Interviewer: How does the starting design, an 88-residue minibinder, sit on its target, a 3CxxC-type domain-containing protein?

Target: MPRGTRAWSLFPEHHGSVEDLLQEEGLDFDFQHTDRESGHIKEYDTNVMGRFACPNANCTQQGWSSKKIAVWIRLYSGSRYNARVYNQRCKSCNSLSRPTLDDSYAERIAYRLKKWSNIEVKPPPSSGGNGKPHERDLCEGCKNGHCADGELKERMRSFCF

Starting design: QEEDFEEYFEQLAEESSEAASSFHLLRNLKEDVREERQLSGDFSDEKKEKIKDFLAELLEDLIEIAKENGKDYSLDDALDRFFDEVLQ

This is the structural model for those sequences.
């Protein structure tokens, strides 16, 4: 697929940070580079935080931060995982942007892998209950049924899960 | 007799991004409850009731979309079915 039209991005370069967080539990997972929507044995939708820059050189948008970047985590046999991170669009020019992720990505991935490994762990900090309204039309995750937006999703996360 | 709600809702999720979002949250909830049960055991009545409230909200969304697609499900029946699956 052409790079500029894909609704999601992969971040294999962050797998080292995931491994560092898994090391304390003695867990060993590999990143699944081949992205397939089928063949996984478990899946989970979550959200992470990061910053976007508009890729359009003619656009005046300075960039934006998001606490609601949709992530679809999939587990494959052989202790392999994949995580689709959904891109967002610039509100000014509608150009598709790949995020720069903060530490929340590795924290959320490691947390999920530990839970799937039946390890009791404290969940990472929530992104907050009352952020700016999420613009669903600009979020590729919402368009693809993996929406990070939702008062219900936040209530479920804060309820003890 | 009664259809497999989850199989139909999964099919609906393939056709509608709104249904997909609710269905994926339903899967998250089932996974969260299963994991917590493995670690902690039985839930208090208060916790069970809040799980039931989450289920009801998710199922209401899916049932409304199903109704728009010509399938008329009972919320009470769906809730009974999914509540048993999630907590039992």
């Amino acid at each position: 697929m052409p790079r500029g039209t894909r609704a999601w991005s992969l971040f294999p370069e962050h797998h080292g940070s995931v491994e560092d967080l898994l090391q304390e539990e003695g867990l060993d997972f590999d990143f699944q580079h081949t992205d397939r929507e089928s063949g996984h044995i478990k899946e989970y939708d979550t959200n992470v935080m990061g910053r976007f820059a508009c890729p359009n050189a003619n656009c005046t948008q300075q960039g934006w931060s998001s606490k609601k970047i949709a992530v679809w985590i999939r587990l494959y046999s052989g202790s392999r995982y994949n995580a689709r991170v959904y891109n967002q669009r610039c509100k000014s020019c509608n150009s598709l942007s790949r995020p720069t992720l903060d530490d929340s990505y590795a924290e959320r991935i490691a947390y999920r892998l530990k839970k799937w490994s039946n390890i009791e762990v404290k969940p990472p900090p929530s992104s907050g209950g009352n952020g700016k309204p999420h613009e669903r039309d600009l979020c590729e995750g919402c368009k693809n049924g993996h929406c990070a937006d939702g008062e219900l999703k936040e209530r479920m996360r804060s309820f003890c899960f | 007799q009664e259809e497999d709600f989850e199989e139909y809702f999964e099919q609906l999720a393939e056709e509608s991004s709104e249904a997909a979002s609710s269905f994926h949250l339903l899967r998250n909830l089932k996974e969260d409850v299963r994991e917590e049960r493995q670690l902690s055991g039985d839930f208090s009545d208060e916790k069970k009731e809040k799980i039931k409230d989450f289920l009801a909200e998710l199922l209401e969304d899916l049932i409304e979309i199903a109704k728009e697609n010509g399938k008329d499900y009972s919320l009470d029946d769906a809730l009974d079915r999914f509540f048993d699956e999630v907590l039992q």

Designer: Its second helix runs from the target's Gly145 loop, past the strand bearing Tyr44, to Arg112. Its third helix covers target Leu152, Met156 and Phe159. Every structure and every verdict on binding here is computed, not measured.

Interviewer: Each round edits the best binder so far, the baseline. What about Ser17 to Pro, Leu29 to Phe and Glu57 to Asp?

Designer: Ser17 grazes the target around Lys143, Leu29 rests on target Met156, and Glu57 contacts target Leu152 and Arg155. The trio outperforms the start in silico and becomes the baseline. On the target, Pro17 packs against Lys143, Phe29 reaches Phe159 as well as Met156, and Asp57 keeps the Arg155 salt bridge. Added nonpolar contact may help, but no single edit can be credited.

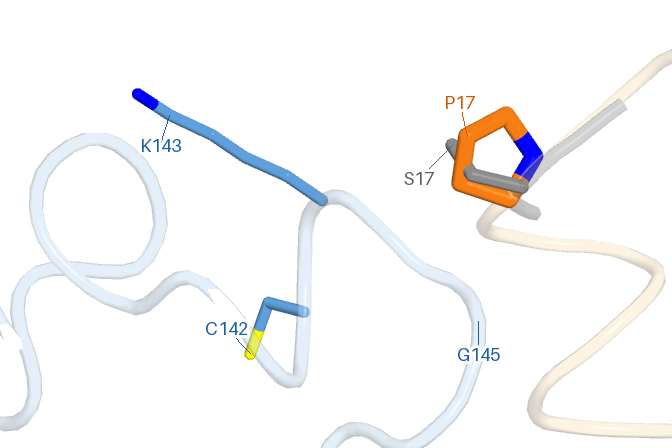
Ser17 to Pro beside target Cys142, Lys143 and Gly145, with the old side chain gray, the new one orange and target residues blue. These views use one predicted model apiece and draw its polar contacts as dashes; a bond that most other predictions lack is treated as absent in the text.

Interviewer: Asn28 to Val, Leu39 to Asn and Lys47 to Tyr?

Designer: Asn28 lies against target Tyr44 and Met156 and hydrogen-bonds to the target's Asp45 backbone. Leu39 touches target Glu120, and Lys47 target Phe161. The set is computed to be strongly unfavorable, with no reliable pose. Valine's side chain cannot make that hydrogen bond, one possible cause.

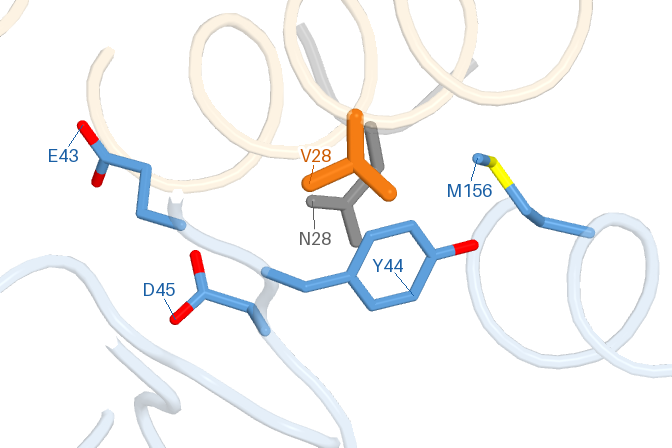
Asn28 to Val, overlaid on the earlier pose, near target Tyr44, Asp45 and Met156.

Interviewer: Pro17 to Ala with Glu35 to Asp?

Designer: Pro17 sits on target Lys143, while Glu35 pairs with target Arg112 and leans on Lys115 nearby. The variant underperforms in silico. Asp35 keeps both contacts, but Ala17 only brushes the target, and binder Ser21 loses hydrogen bonds to target Gly145. A looser grip on that loop may be responsible.

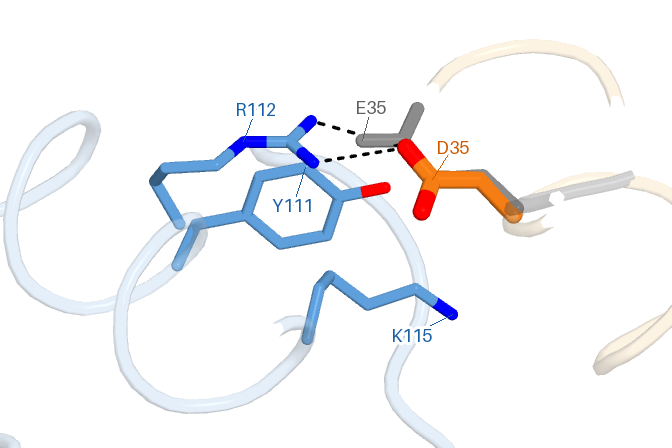
Glu35 to Asp near target Arg112 and Lys115, with the old binder overlaid on the new pose.

Interviewer: Ala20 to Gly?

Designer: Ala20 presses against target Gly145. Removing its methyl is computed to be favorable, so the edit carries forward. Gly20 hardly contacts that residue. Glycine usually costs helix stability, but here it may leave the target loop more room.

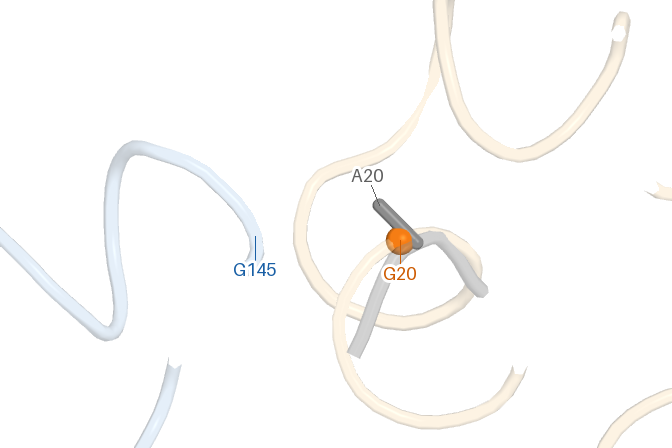
Ala20 to Gly opposite target Gly145.

Interviewer: Glu31 to His?

Designer: Glu31 has three target partners: a salt bridge to Lys42, a hydrogen bond to Trp116 and packing on Tyr44. Histidine underperforms badly in silico. Of these it retains only the packing, which suggests the polar links matter.

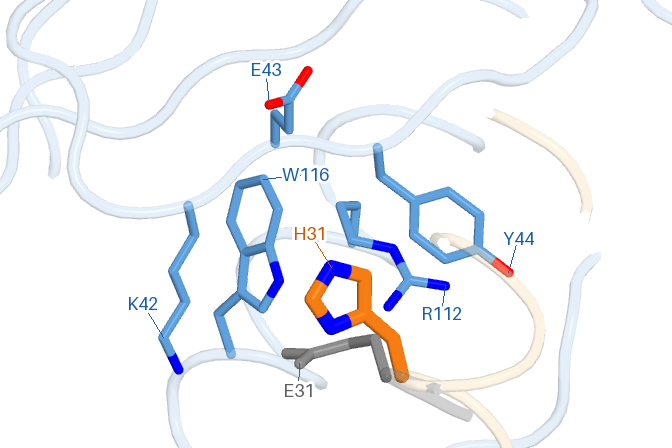
Glu31 to His among target Lys42, Tyr44 and Trp116.

Interviewer: Glu36 to Ala and Lys47 to Met?

Designer: Both original residues touch target Phe161. The result is level with the baseline in silico, so neither edit stays. Both replacements keep that contact and Met47 adds target Phe159, but binder Glu31 loses its bridge to target Lys42. Gains and losses may cancel.

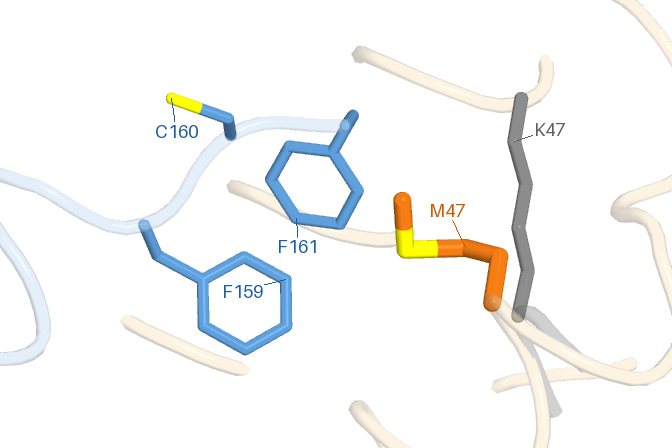
Lys47 to Met near target Phe159 and Phe161.

Interviewer: Asp32 to Thr with Asp57 to Asn?

Designer: Asp32 packs against and hydrogen-bonds to target Tyr44, and Asp57 pairs with target Arg155. The pair is computed to be highly unfavorable, and no dependable pose emerges. Removing two negative charges near target arginines plausibly hurts, though their shares cannot be separated.

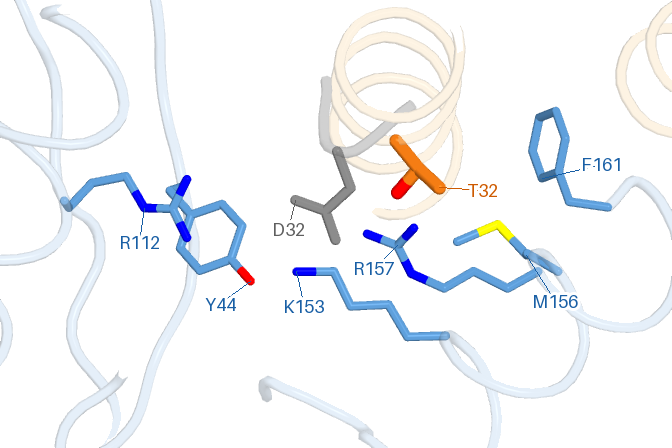
Asp32 to Thr near target Tyr44 and Arg112.

Interviewer: Ile51 to Ala?

Designer: Ile51 lies against target Phe161, and trimming it underperforms in silico. Ala51 touches target Phe159 instead, while binder Phe29 and Phe54 both lose that ring. The larger side chain probably organizes this hydrophobic cluster.

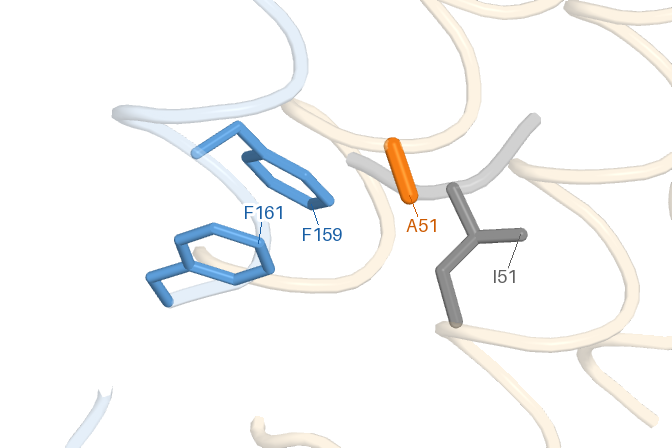
Ile51 to Ala beside target Phe159 and Phe161.

Interviewer: His24 to Phe and Val33 to Ile?

Designer: His24 hydrogen-bonds to the target's Gly145 backbone and rests against its His146, while Val33 meets target Phe161. In silico the variant underperforms severely and has no trustworthy pose. Phenylalanine cannot supply that hydrogen bond, but the larger Ile33 could also contribute.

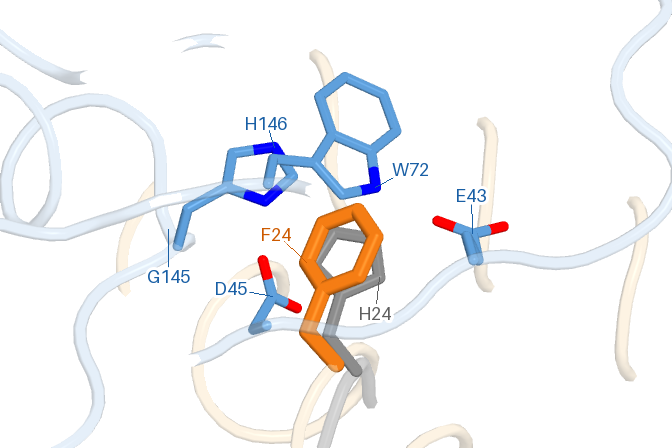
His24 to Phe near target Asp45, Gly145 and His146.

Interviewer: His24 to Tyr alone?

Designer: Again the contacts at stake are target Gly145 and His146. Tyrosine is computed to be very unfavorable. It packs against the target's Asp45, Gly145 and His146 and hydrogen-bonds to the last, yet binder positions 24 and 21 each lose a hydrogen bond to Gly145. The bulky ring seems to disturb the fit against the loop.

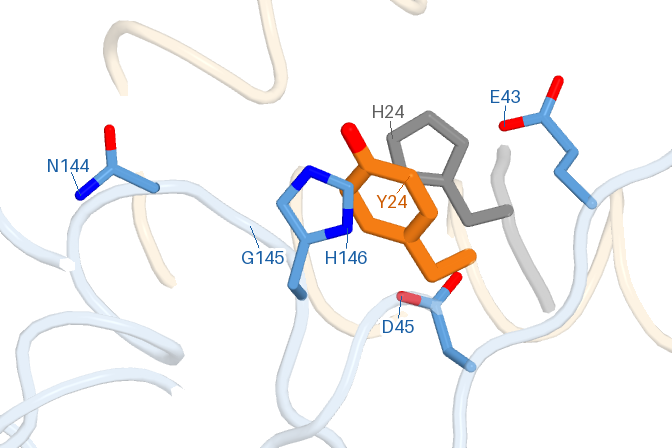
His24 to Tyr near target Asp45, Gly145 and His146.

Interviewer: His24 to Gln, Phe29 to Ala and Gln38 to Phe?

Designer: His24 holds that same loop, Phe29 covers target Met156 and Phe159, and Gln38 skims target Asn118. Together the edits underperform in silico. Phe38 settles onto Asn118, but Gln24 leaves the loop for target Glu43 and Asp45, and Ala29 scarcely reaches Met156. Either loss could explain it.

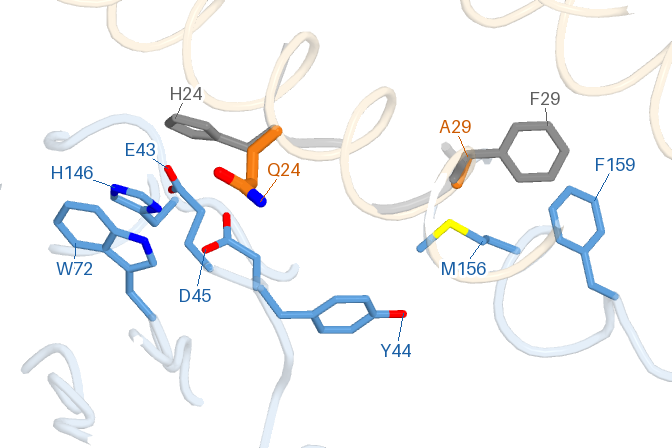
His24 to Gln and Phe29 to Ala near target Glu43, Asp45, Met156 and Phe159.

Interviewer: His24 to Asn with Ser40 to Lys?

Designer: His24 bonds to target Gly145, whereas Ser40 has no stable target partner. This pair outperforms the baseline in silico and replaces it. Asn24 preserves the Gly145 hydrogen bond and adds one to target Asp45, and Lys40 forms a salt bridge with target Glu120. Either new link may supply the gain.

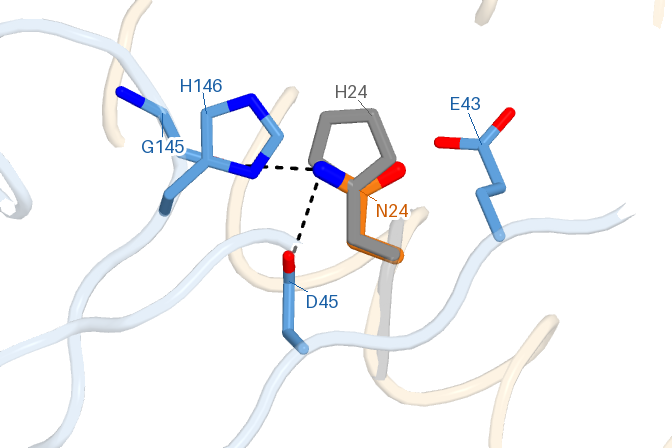
His24 to Asn between target Asp45 and Gly145.

Interviewer: Asn28 to Trp?

Designer: Asn28 nestles against target Tyr44 and Met156, bonded to the target's Asp45 backbone. Tryptophan is computed to be sharply unfavorable and yields no credible pose. Taken with the valine variant, this suggests the site needs a small polar side chain.

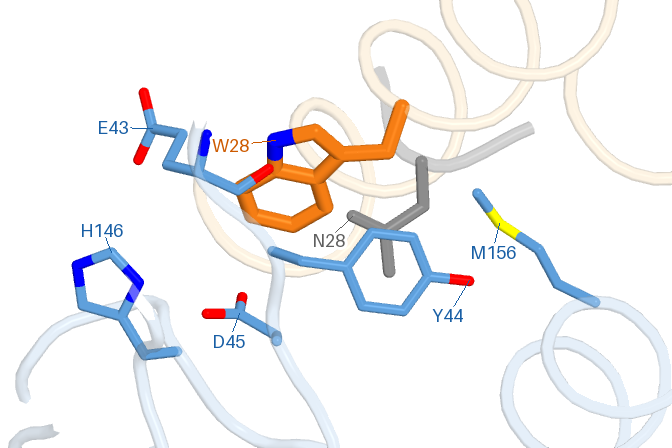
Asn28 to Trp near target Tyr44, Asp45 and Met156.

Interviewer: Arg27 to Lys?

Designer: Arg27 makes a salt bridge with target Glu43. Lysine outperforms it in silico and joins the baseline. The bridge survives, and binder Asn24 gains a hydrogen bond to target His146, so the slimmer side chain may let its neighbor settle.

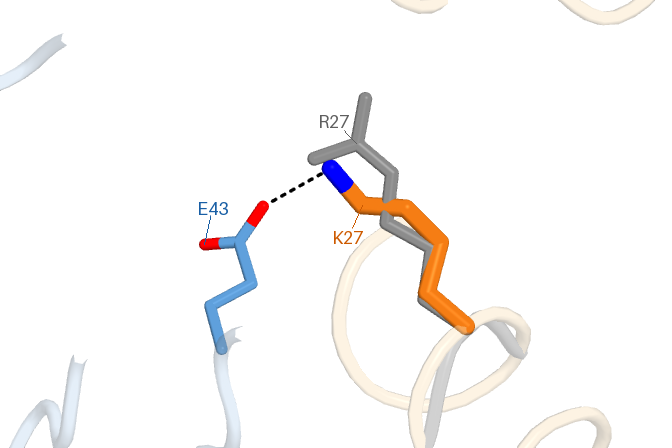
Arg27 to Lys facing target Glu43.

Interviewer: Pro17 to Ile?

Designer: Pro17 rests on target Lys143. The swap underperforms by a wide margin in silico. Ile17 still touches Lys143, but binder Ser21 loses hydrogen bonds to the backbone of target Gly145 and His146. Alanine came with a similar loss, so proline's shape may position this stretch of helix.

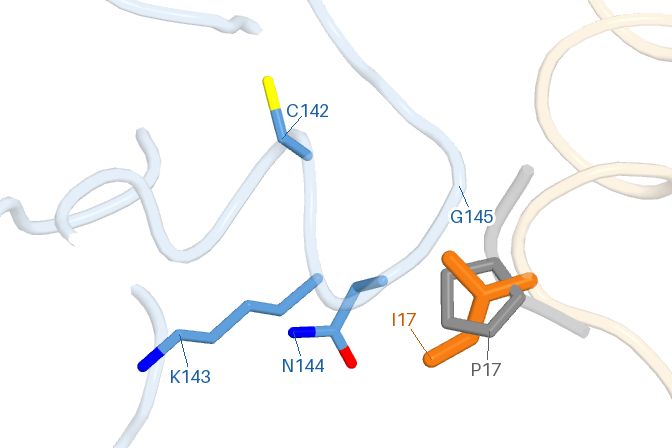
Pro17 to Ile near target Lys143 and Gly145.

Interviewer: Asn24 to His, Glu31 to Gln and Leu39 to Val?

Designer: On the target, Asn24 bonds to Gly145 and His146, Glu31 engages Lys42, Tyr44 and Trp116, and Leu39 spans Asn118 to Glu120. The set is computed to be about neutral and is not kept. His24 bonds to Gly145 and to target Asp45, and Val39 touches only Glu120. Gln31 gives up the salt bridge but keeps the Trp116 bond and adds one to the target's Glu43 backbone, so hydrogen bonding may matter more than charge there.

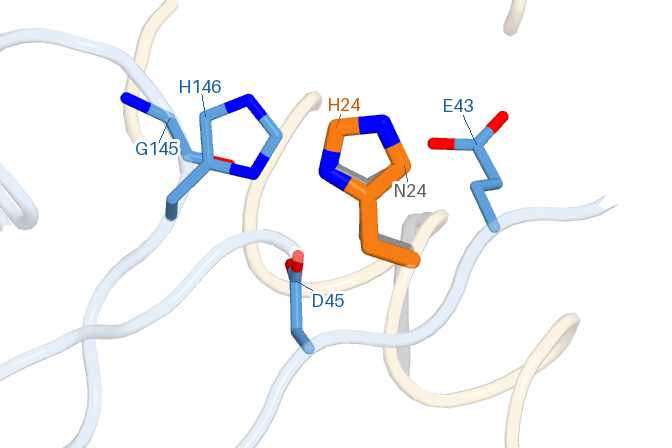
Asn24 to His near target Asp45, Gly145 and His146.

Interviewer: Pro17 to Leu with Phe29 to Arg?

Designer: Pro17 meets target Lys143, and Phe29 lies on target Met156 and Phe159. The combination underperforms heavily in silico, leaving no convincing pose. Losing the proline and putting a charge into a hydrophobic patch are both plausible causes.

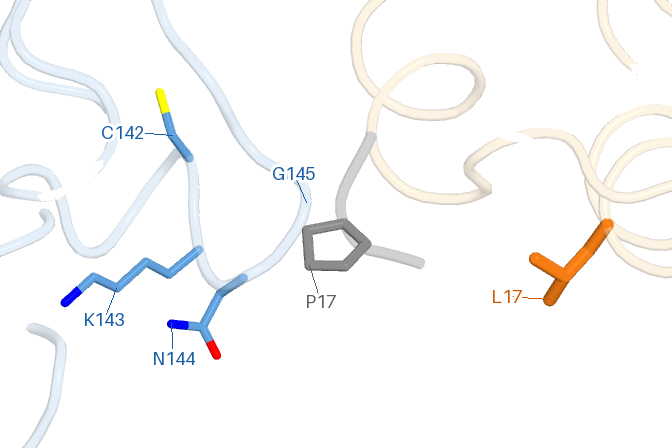
Pro17 to Leu, overlaid on the earlier pose, near target Lys143 and Gly145.

Interviewer: Lys47 to Asn?

Designer: Lys47 touches target Phe161. The edit makes no appreciable difference in silico, and the baseline stands. Asn47 keeps the contact, so the charge appears dispensable.

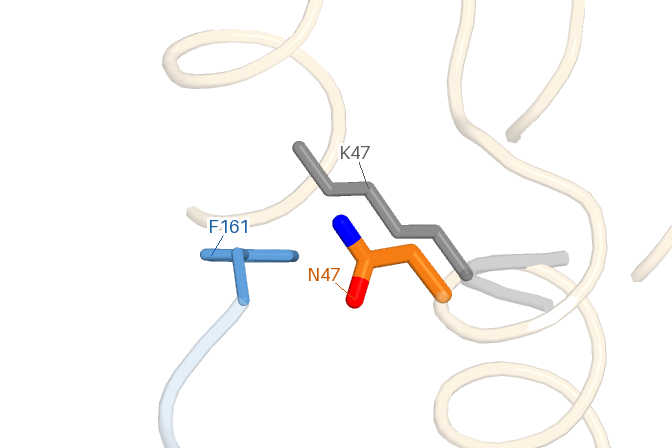
Lys47 to Asn beside target Phe161.

Interviewer: Which design comes out best overall?

Designer: The one carrying Pro17, Gly20, Asn24, Lys27, Phe29, Lys40 and Asp57. It far outperforms the start in silico, with a confidently predicted interface.

Final design: QEEDFEEYFEQLAEESPEAGSSFNLLKNFKEDVREERQLKGDFSDEKKEKIKDFLADLLEDLIEIAKENGKDYSLDDALDRFFDEVLQ

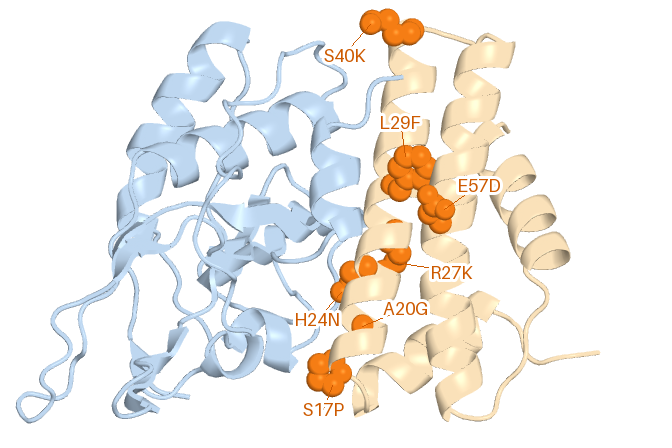
The final complex, with the target pale blue, the binder pale orange and side chains that differ from the start as orange spheres.

Interviewer: What does this target want from a binder?

Designer: At the target's Gly145 loop, the predictions favor binder Pro17, a tiny residue at 20, Ser21's hydrogen bonds and Asn or His at 24. Along the target's Tyr44 strand, they favor Lys27, a compact Asn28 and a side chain at 31 that can hydrogen-bond to target Trp116.

The target's patch of Leu152, Met156, Phe159 and Phe161 suits hydrophobic partners such as binder Phe29, Ile51 and Phe54. The best model also sets binder acids at 32, 35 and 57 against target Arg112 and Arg155, and Lys40 against target Glu120, though no round tests these individually. Position 47 accepts Asn with little change.

The predictions argue against replacing Pro17, putting Tyr and probably Phe at 24, Trp at 28 or His at 31, and shrinking Ile51. Above all, they favor keeping the hydrogen bonds to the target's backbone intact.